The surface that this binder covers is largely a hydrophobic patch of helices, bordered by strand residues and by loops rich in arginine and lysine. It belongs to a phospholipid/glycerol acyltransferase domain-containing protein from Bacteroidota. The binder is a 69-residue minibinder that lays two helices across the patch.

Target sequence: MKRAISSFILRLFGWTVVVDVPDYPKCVICVAPHTSNWDFFIGKLAYLSIGRYAGFMMKKEWFFPPLGSLLKSMGGVPVSRDRHTDMVSQLVEIFKSRKRFSIAITPEATRKANADWKKGFYYIARDAEVPIVLAYIDYKDKEVGIKKVFMPTGDVEKDMRMIKSYYKSFHARRPENFVTGL

Starting binder sequence: DEIGRELNKELDEMVKEVLDKLEEVKQKFKGSKEVAKLVKDAVALTKEIELEITDQFDFEVEEAREAAN

Predicted structure:
């Protein structure tokens, strides 16, 4: 149902979806560039169009009946932002408790220029021992996809530089707001 | 506040652009029940994604406020 509808919208706006990564039972999906609301919209439609699960974090407070069932069907993952809980630990525990789980995270954390990318997605993947799927969105070619997988090595600074290097050449909707700090 | 208003404005503009394009399709194929249903379902999906984006705004605004403190 949503596969056909999301494919229709993507075609209407001229987008091509590229899939060259296996459907891992568990992975972290890193998404960049992130400079506009269109990024989330296109990225969400792309994953729906290929029928793969891609969870996203939502505040736990939204998950009351009947809204909670709707949000979960859309891929919502309840998380607490309580100062007493670590979001990385919450997601690692979810990975450990489920046979299949994937979560989409934007390390830039904001649509404004931010060369100081958040490392939470990396630590989640490392501690849960799952691959990182590098999802990209390119507005020049109108192409959204998953072409590359990255396995954390434990050297976080080196690994982050390699990940940023991969994303450096993709064309954001607002190029002035996409920086890697390399 | 100002950050939240700017994010909401950008979201409203995006949603309007998507809905306007869907309306163009509906009008171009006026009389087709299949197209009317497809457009209706696409509008519904667009609004579901809008809800997801709105929740992401709350995370971004809170991150900005925590960094300022």
């Amino acid at each position: 149902m949503k596969r056909a509808i999301s494919s229709f919208i993507l075609r209407l706006f001229g987008w091509t979806v590229v899939v060259d990564v296996p459907d891992y039972p568990k992975c972290v999906i890193c998404v960049a560039p992130h400079t506009s609301n269109w990024d989330f919209f296109i990225g969400k439609l792309a994953y729906l169009s290929i029928g793969r699960y891609a969870g996203f974090m939502m505040k736990k407070e939204w998950f009351f009946p009947p809204l909670g069932s709707l949000l979960k069907s859309m891929g919502g993952v309840p998380v607490s932002r309580d100062r007493h809980t670590d979001m990385v630990s919450q997601l690692v525990e979810i990975f450990k408790s489920r046979k299949r789980f994937s979560i989409a995270i934007t390390p830039e954390a904001t649509r404004k220029a931010n060369a100081d990318w958040k490392k939470g997605f990396y630590y989640i993947a490392r501690d849960a021992e799952v691959p990182i799927v590098l999802a990209y969105i390119d507005y020049k070619d109108k192409e959204v996809g998953i072409k590359k997988v990255f396995m954390p090595t434990g050297d976080v600074e080196k690994d982050m530089r390699m990940i940023k290097s991969y994303y450096k050449s993709f064309h954001a909707r607002r190029p002035e707001n996409f920086v890697t700090g390399l | 506040d100002e950050i939240g208003r700017e994010l909401n404005k950008e979201l409203d503009e995006m949603v309007k652009e998507v809905l306007d394009k869907l309306e163009e399709v509906k009008q171009k194929f006026k009389g087709s029940k299949e197209v009317a249903k497809l457009v209706k379902d696409a509008v519904a999906l667009t609004k579901e994604i809008e809800l997801e984006i709105t929740d992401q705004f709350d995370f971004e605004v809170e991150e900005a406020r925590e960094a300022a403190n």

All structures and outcomes here are computed, not measured. Each candidate is made from, and compared with, the reference, meaning the best design so far. The starting binder is the first reference.

We begin with Met14His, in the binder's first helix, where methionine lies against target Asn37, Trp38 and Phe41. I'd call Met14His a predicted loser for binding the target, so the reference stands. Histidine keeps Trp38 and hydrogen-bonds to target Arg173, but gives up Asn37 and Phe41. The new polar bond probably cannot repay the lost packing.

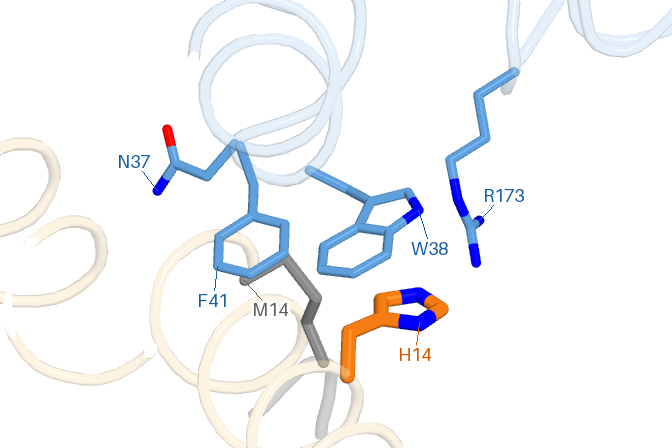
Met14His beside target Asn37, Trp38, Phe41 and Arg173, with the old side chain gray, the new one orange and target residues blue. Here and below, any dashes link polar atoms that lie close in one sampled model; only those that persist from model to model count as bonds in the text.

Ile49His/Glu62Asp changes the second helix. Ile49 sits among target Phe40, Phe41, Lys44 and Leu45, while Glu62 only grazes target Arg81. Note that this pair greatly weakens predicted affinity, and it is dropped. His49 loses Phe40, binder Leu45 loses part of its packing, and Asp62 forms a salt bridge with target Lys59. A polar ring in hydrophobic surroundings is a plausible cause, but this candidate cannot separate the two replacements.

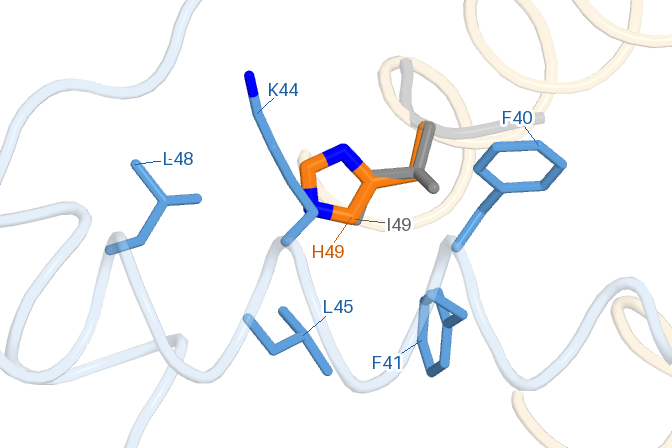
Ile49His among target Phe40, Phe41, Lys44 and Leu45.

Asp55Phe replaces a second-helix aspartate that touches target Met58 and hydrogen-bonds to target Trp62. The variant shows improved binding in the model and becomes the reference. Phenylalanine rests against target Met58, Trp62 and Leu71. These side chains are largely nonpolar, so covering them with a ring is likely worth more than the hydrogen bond given up.

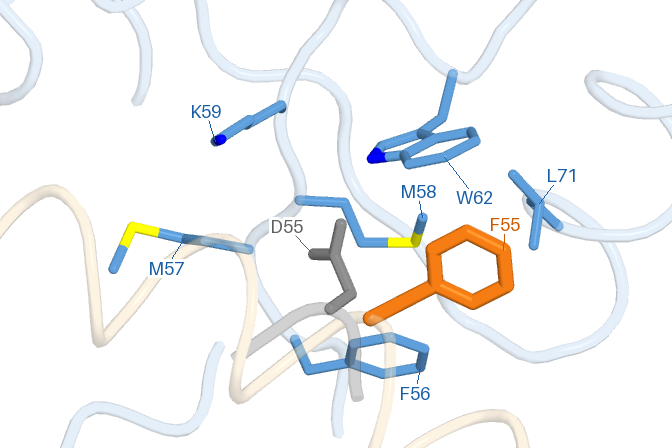
Asp55Phe with target Met58, Trp62 and Leu71.

Next door, Gln56Arg alters a glutamine that contacts target Phe40 and hydrogen-bonds to target Arg111. Following this replacement, the complex shows essentially unchanged predicted binding, and glutamine stays. Arginine keeps Phe40 and reaches target Phe56, but the bond to Arg111 goes, and binder Ile49 and Glu52 lose Phe40. The gains and losses appear to cancel.

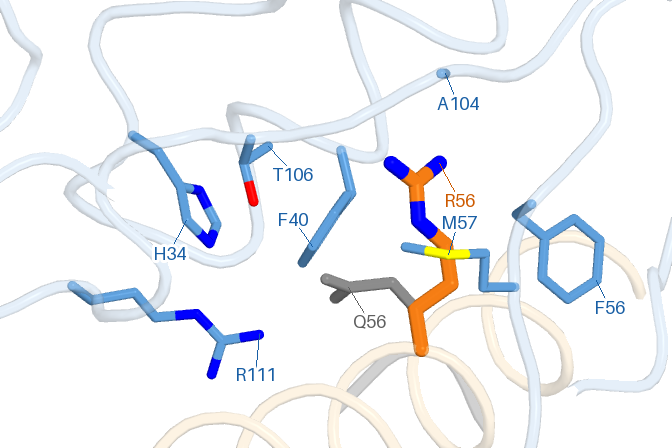
Gln56Arg with target Phe40, Phe56 and Arg111.

Met14Gln returns to the methionine that lies on target Asn37, Trp38 and Phe41. I'd call it a loser by a wide margin for predicted binding, and methionine is retained. Glutamine holds Asn37 and Trp38 and hydrogen-bonds to the Trp38 backbone, yet, like histidine, it misses Phe41. Since glutamine is about as long as methionine, the inference is that length alone is insufficient: an amide is a poor partner for that aromatic ring.

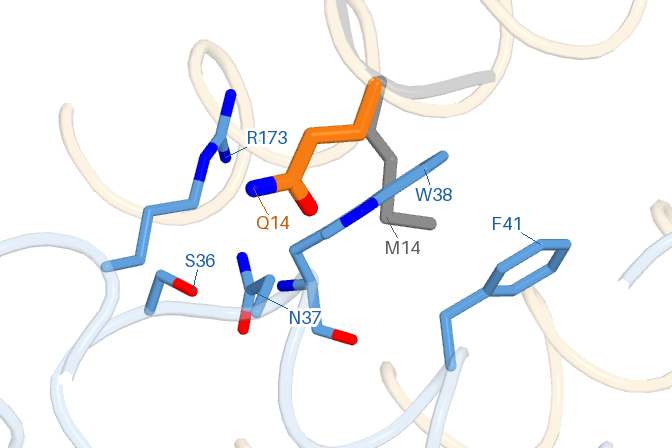
Met14Gln with target Asn37, Trp38 and Phe41.

A turn further along the first helix, Glu17Tyr replaces a glutamate resting on target Trp38. Note that it leaves predicted affinity about as is, so it is not carried forward. Tyrosine adds target Phe13, while binder Lys21 loses target Leu12. The larger side chain may simply trade one contact for another.

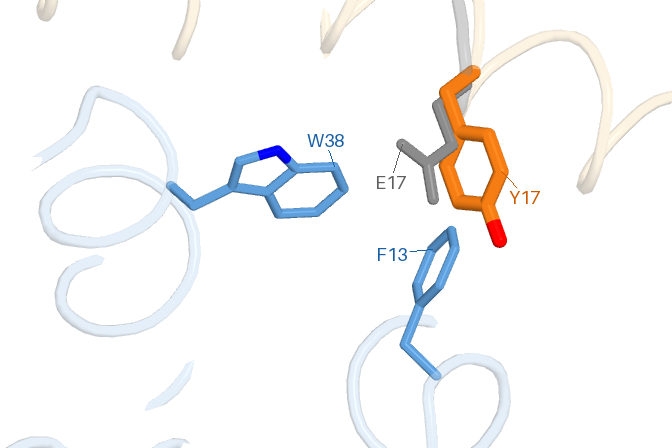
Glu17Tyr beside target Phe13 and Trp38.

Ile3Tyr/Asp58Met changes both helices. Ile3 has no lasting contact with the target, and Asp58 makes a salt bridge with target Lys59 and a hydrogen bond to target Trp62. This variant shows improved predicted binding, and both replacements enter the reference. Tyr3 hydrogen-bonds to target Thr110 and the backbone of Arg111, and leans on Lys112 in the same loop. Binder Met58 settles against Trp62, and binder Phe55 now reaches target Leu67. Either the new hold on the loop or the extra nonpolar packing could be responsible.

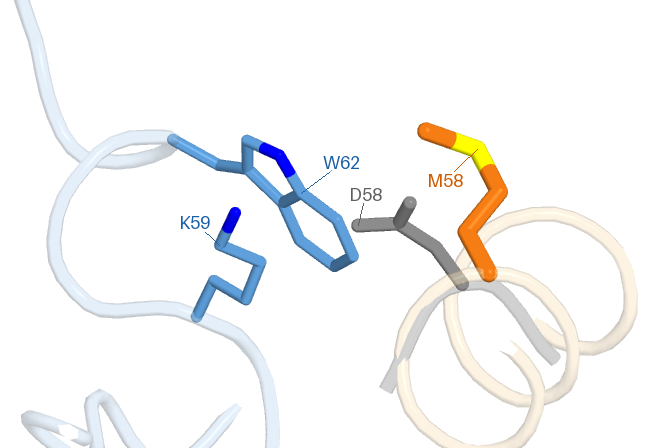
Asp58Met beside target Lys59 and Trp62.

Glu62Asp, now on its own, shortens a glutamate that in this reference forms a salt bridge with target Lys59. Following the replacement, computed binding is about the same, and glutamate stays. Aspartate preserves the bridge and adds a backbone hydrogen bond to target Arg81, so either acid seems to serve. This points toward Ile49His as the cause of the earlier pair's large loss, although the reference has changed since then.

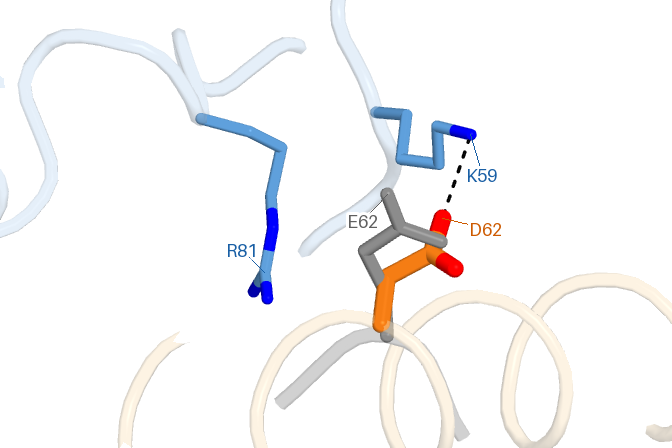
Glu62Asp with target Lys59 and Arg81.

Lys21Arg exchanges one positive side chain for another where the first helix touches target Leu12 and Phe13. I'd call Lys21Arg a predicted winner, and it joins the reference. Arginine keeps both contacts and hydrogen-bonds to the Leu12 backbone; elsewhere, binder Phe59 picks up target Val79. The likely advantage is a polar bond added at no cost in packing.

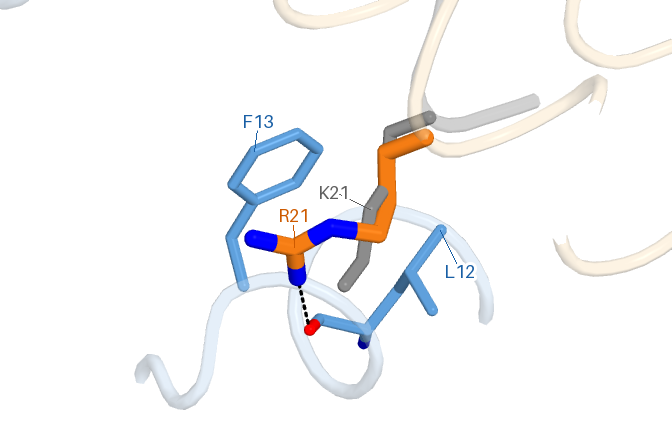
Lys21Arg beside target Leu12 and Phe13.

Phe57Val shrinks a second-helix residue that only brushes target Asn37 and Arg111. Note that it improves predicted affinity, so valine is carried forward. Valine is just as loosely engaged with those residues, and the only contact gained is a distant one, between binder Leu45 and target Leu45. The contacts do not explain this result.

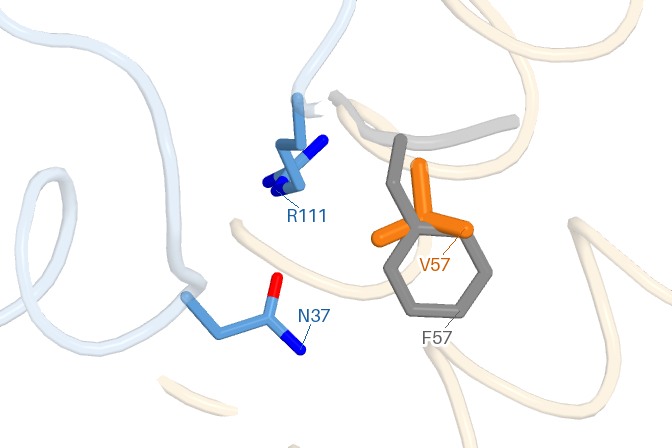
Phe57Val near target Asn37 and Arg111.

Met14Ile/Glu62Tyr replaces both the methionine on target Asn37, Trp38 and Phe41 and the glutamate paired with target Lys59. The variant shows reduced binding in the model and is set aside. Ile14 misses Phe41, and Tyr62 touches Lys59 without a salt bridge. Either loss could matter. Still, histidine, glutamine and isoleucine all lose Phe41, which suggests that reaching it takes a side chain both long and nonpolar.

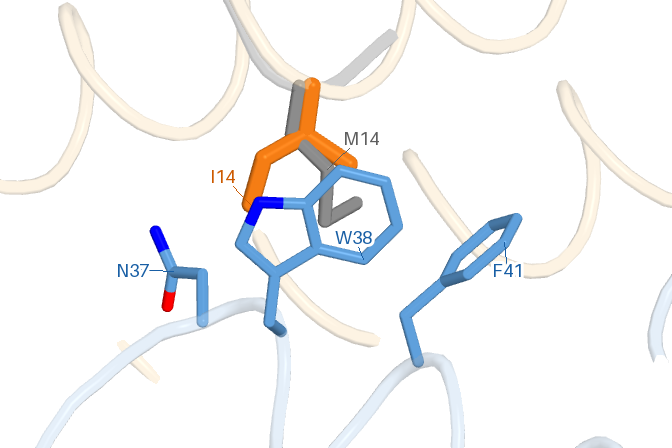
Met14Ile with target Asn37, Trp38 and Phe41.

Phe59Asp concerns a second-helix ring that contacts target Met57, Met58, Lys59, Trp62 and Val79. Following this replacement, the complex shows impaired predicted binding, and phenylalanine stays. Aspartate remains against Lys59 and hydrogen-bonds to its backbone and to Trp62, but leaves the methionines and the valine. As at binder position 14, new hydrogen bonds apparently fail to make up for nonpolar contact.

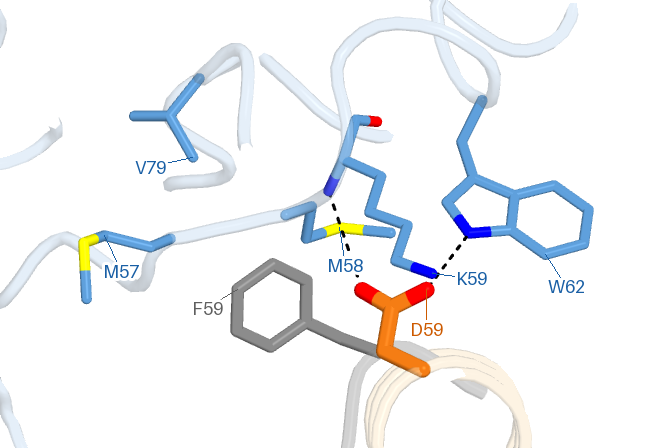
Phe59Asp among target Met57, Met58, Lys59, Trp62 and Val79.

Gln56Asp puts an acid in place of the glutamine that touches target Phe40 and hydrogen-bonds to target Arg111. I'd call it neutral for predicted binding, and the reference stands. Aspartate keeps Phe40 and makes a salt bridge with Arg111, while binder Glu60 trades target His34 and Ala109 for Thr110. With arginine and aspartate both tolerated, charge seems to matter little at this position.

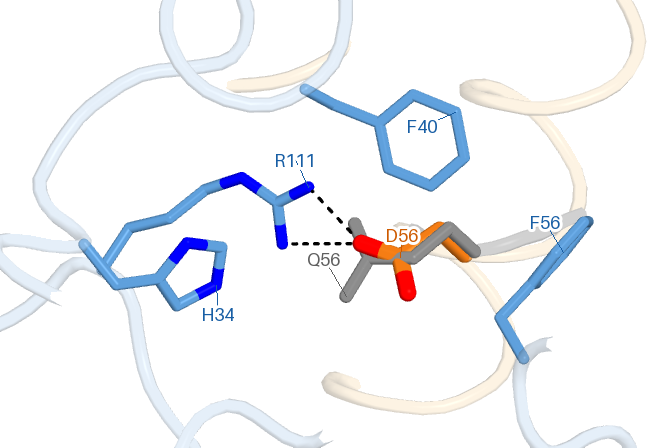
Gln56Asp with target His34, Phe40 and Arg111.

Glu52Met replaces a second-helix glutamate that lies against target Phe40 and Met74 and forms a salt bridge with target Lys44. Note that expected affinity stays about where it is, so glutamate is kept. Methionine touches Lys44, Met74 and now target Phe56, but loses Phe40 and the bridge. This partly charged, partly nonpolar site seems to accept either chemistry.

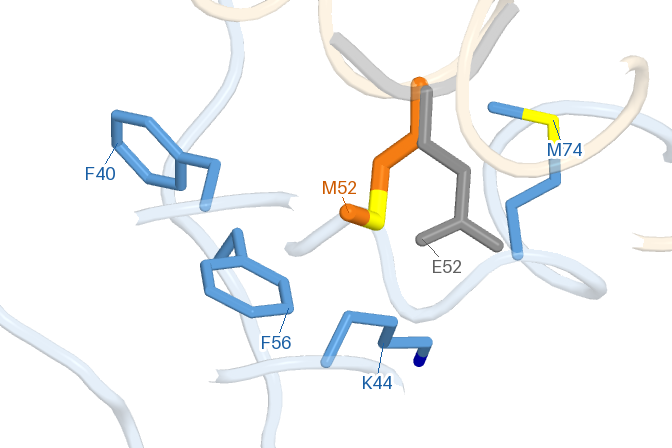
Glu52Met among target Phe40, Lys44, Phe56 and Met74.

Phe55Tyr adds a hydroxyl to the ring that covers target Met58, Trp62, Leu67 and Leu71. The variant shows much the same modelled binding, and phenylalanine remains. Tyrosine keeps all of these except Leu67. The aromatic ring common to both residues probably does the work.

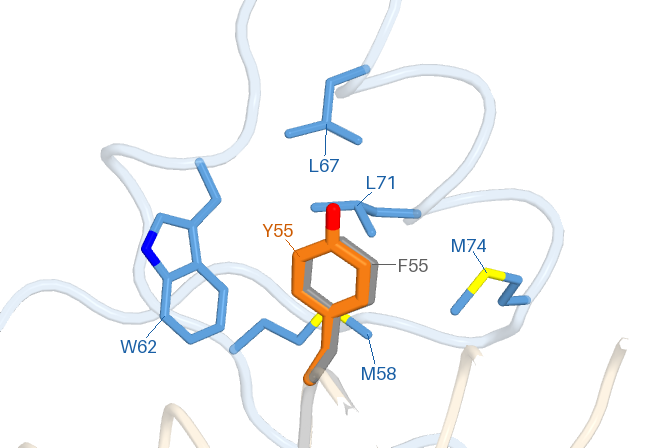
Phe55Tyr among target Met58, Trp62, Leu67 and Leu71.

Leu51Ala trims a second-helix leucine that rests on target Met74. Following the replacement, predicted binding is essentially unchanged, and the reference keeps leucine. Alanine hardly reaches Met74, which suggests that this contact contributes little. A residue can touch the target without carrying the interface.

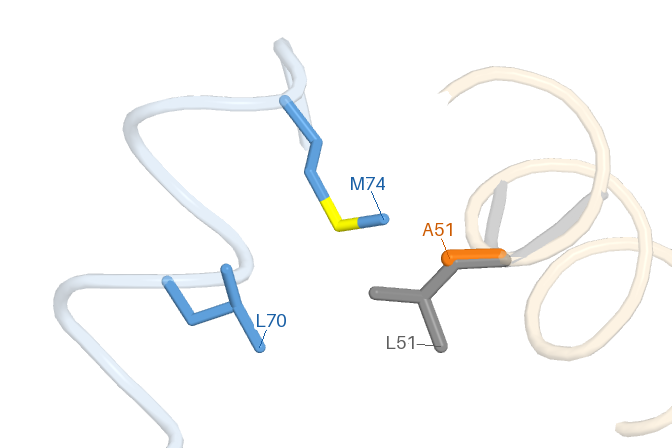
Leu51Ala near target Leu70 and Met74.

In Tyr3Thr/Ile53Tyr, the outgoing tyrosine holds target Thr110, Arg111 and Lys112, and the outgoing isoleucine fits against target Asn37, Phe40 and Phe41. I'd call this pair a heavy loser for predicted binding, and neither replacement is kept. Thr3 makes no stable contact with the target. Tyr53 hydrogen-bonds to Asn37 but loses Phe41, and binder Glu10 loses its bonds to target Ser36 and the Asn37 backbone. Releasing the loop and crowding the centre are both plausible causes, and their shares cannot be separated.

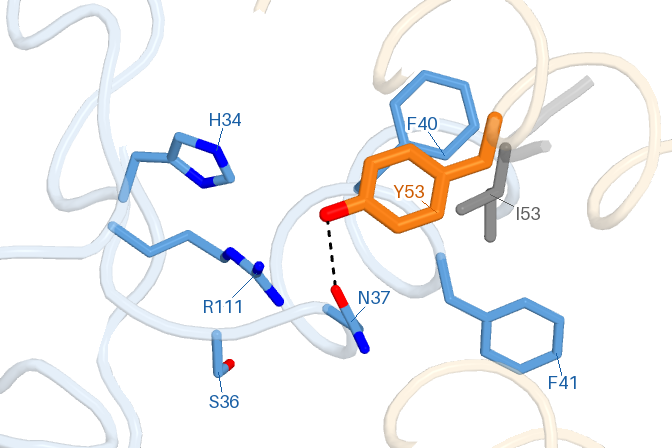
Ile53Tyr with target Ser36, Asn37, Phe40 and Phe41.

The best design of the series carries Ile3Tyr/Lys21Arg/Asp55Phe/Phe57Val/Asp58Met. It ranks far above the start in predicted binding, and its interface is modelled with confidence.

Its sequence: DEYGRELNKELDEMVKEVLDRLEEVKQKFKGSKEVAKLVKDAVALTKEIELEITFQVMFEVEEAREAAN

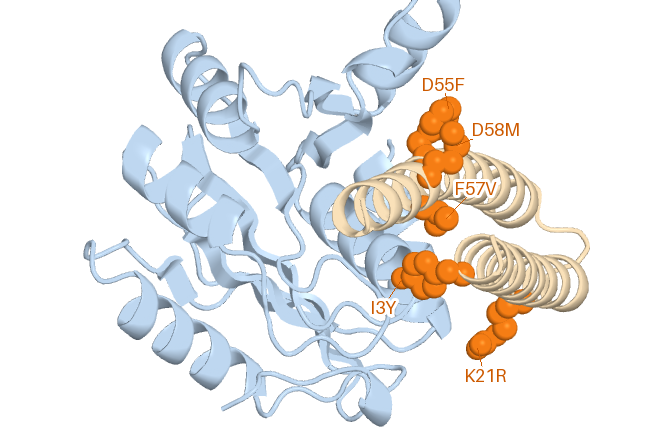
The whole final complex, with the target pale blue, the binder pale orange and the side chains that differ from the start as orange spheres.

What, then, does this target want from a binder? The predictions favor nonpolar cover for target Trp38, Phe40 and Phe41, supplied by binder Met14, Val18, Ile49 and Ile53. The evidence is most direct for methionine at position 14; the isoleucines are replaced only in pairs, and Val18 is untested. They also favor aromatic rings on the patch around target Met58 and Trp62, with phenylalanine or tyrosine at binder position 55 and phenylalanine at 59.

Around this core, the predictions favor arginine at binder position 21, where it can bond to the target's backbone, and valine over phenylalanine at 57. Tyrosine at 3 and methionine at 58 are favored as a pair. Either acid at binder position 62 can partner target Lys59, and binder positions 17, 51, 52 and 56 tolerate the replacements tried.

The changes to avoid, by these predictions, are polar side chains at binder positions 14 and 59, probably also a polar one at 49 or a bulky one at 53, and more generally any that give up packing against target Phe41, even in return for a new hydrogen bond.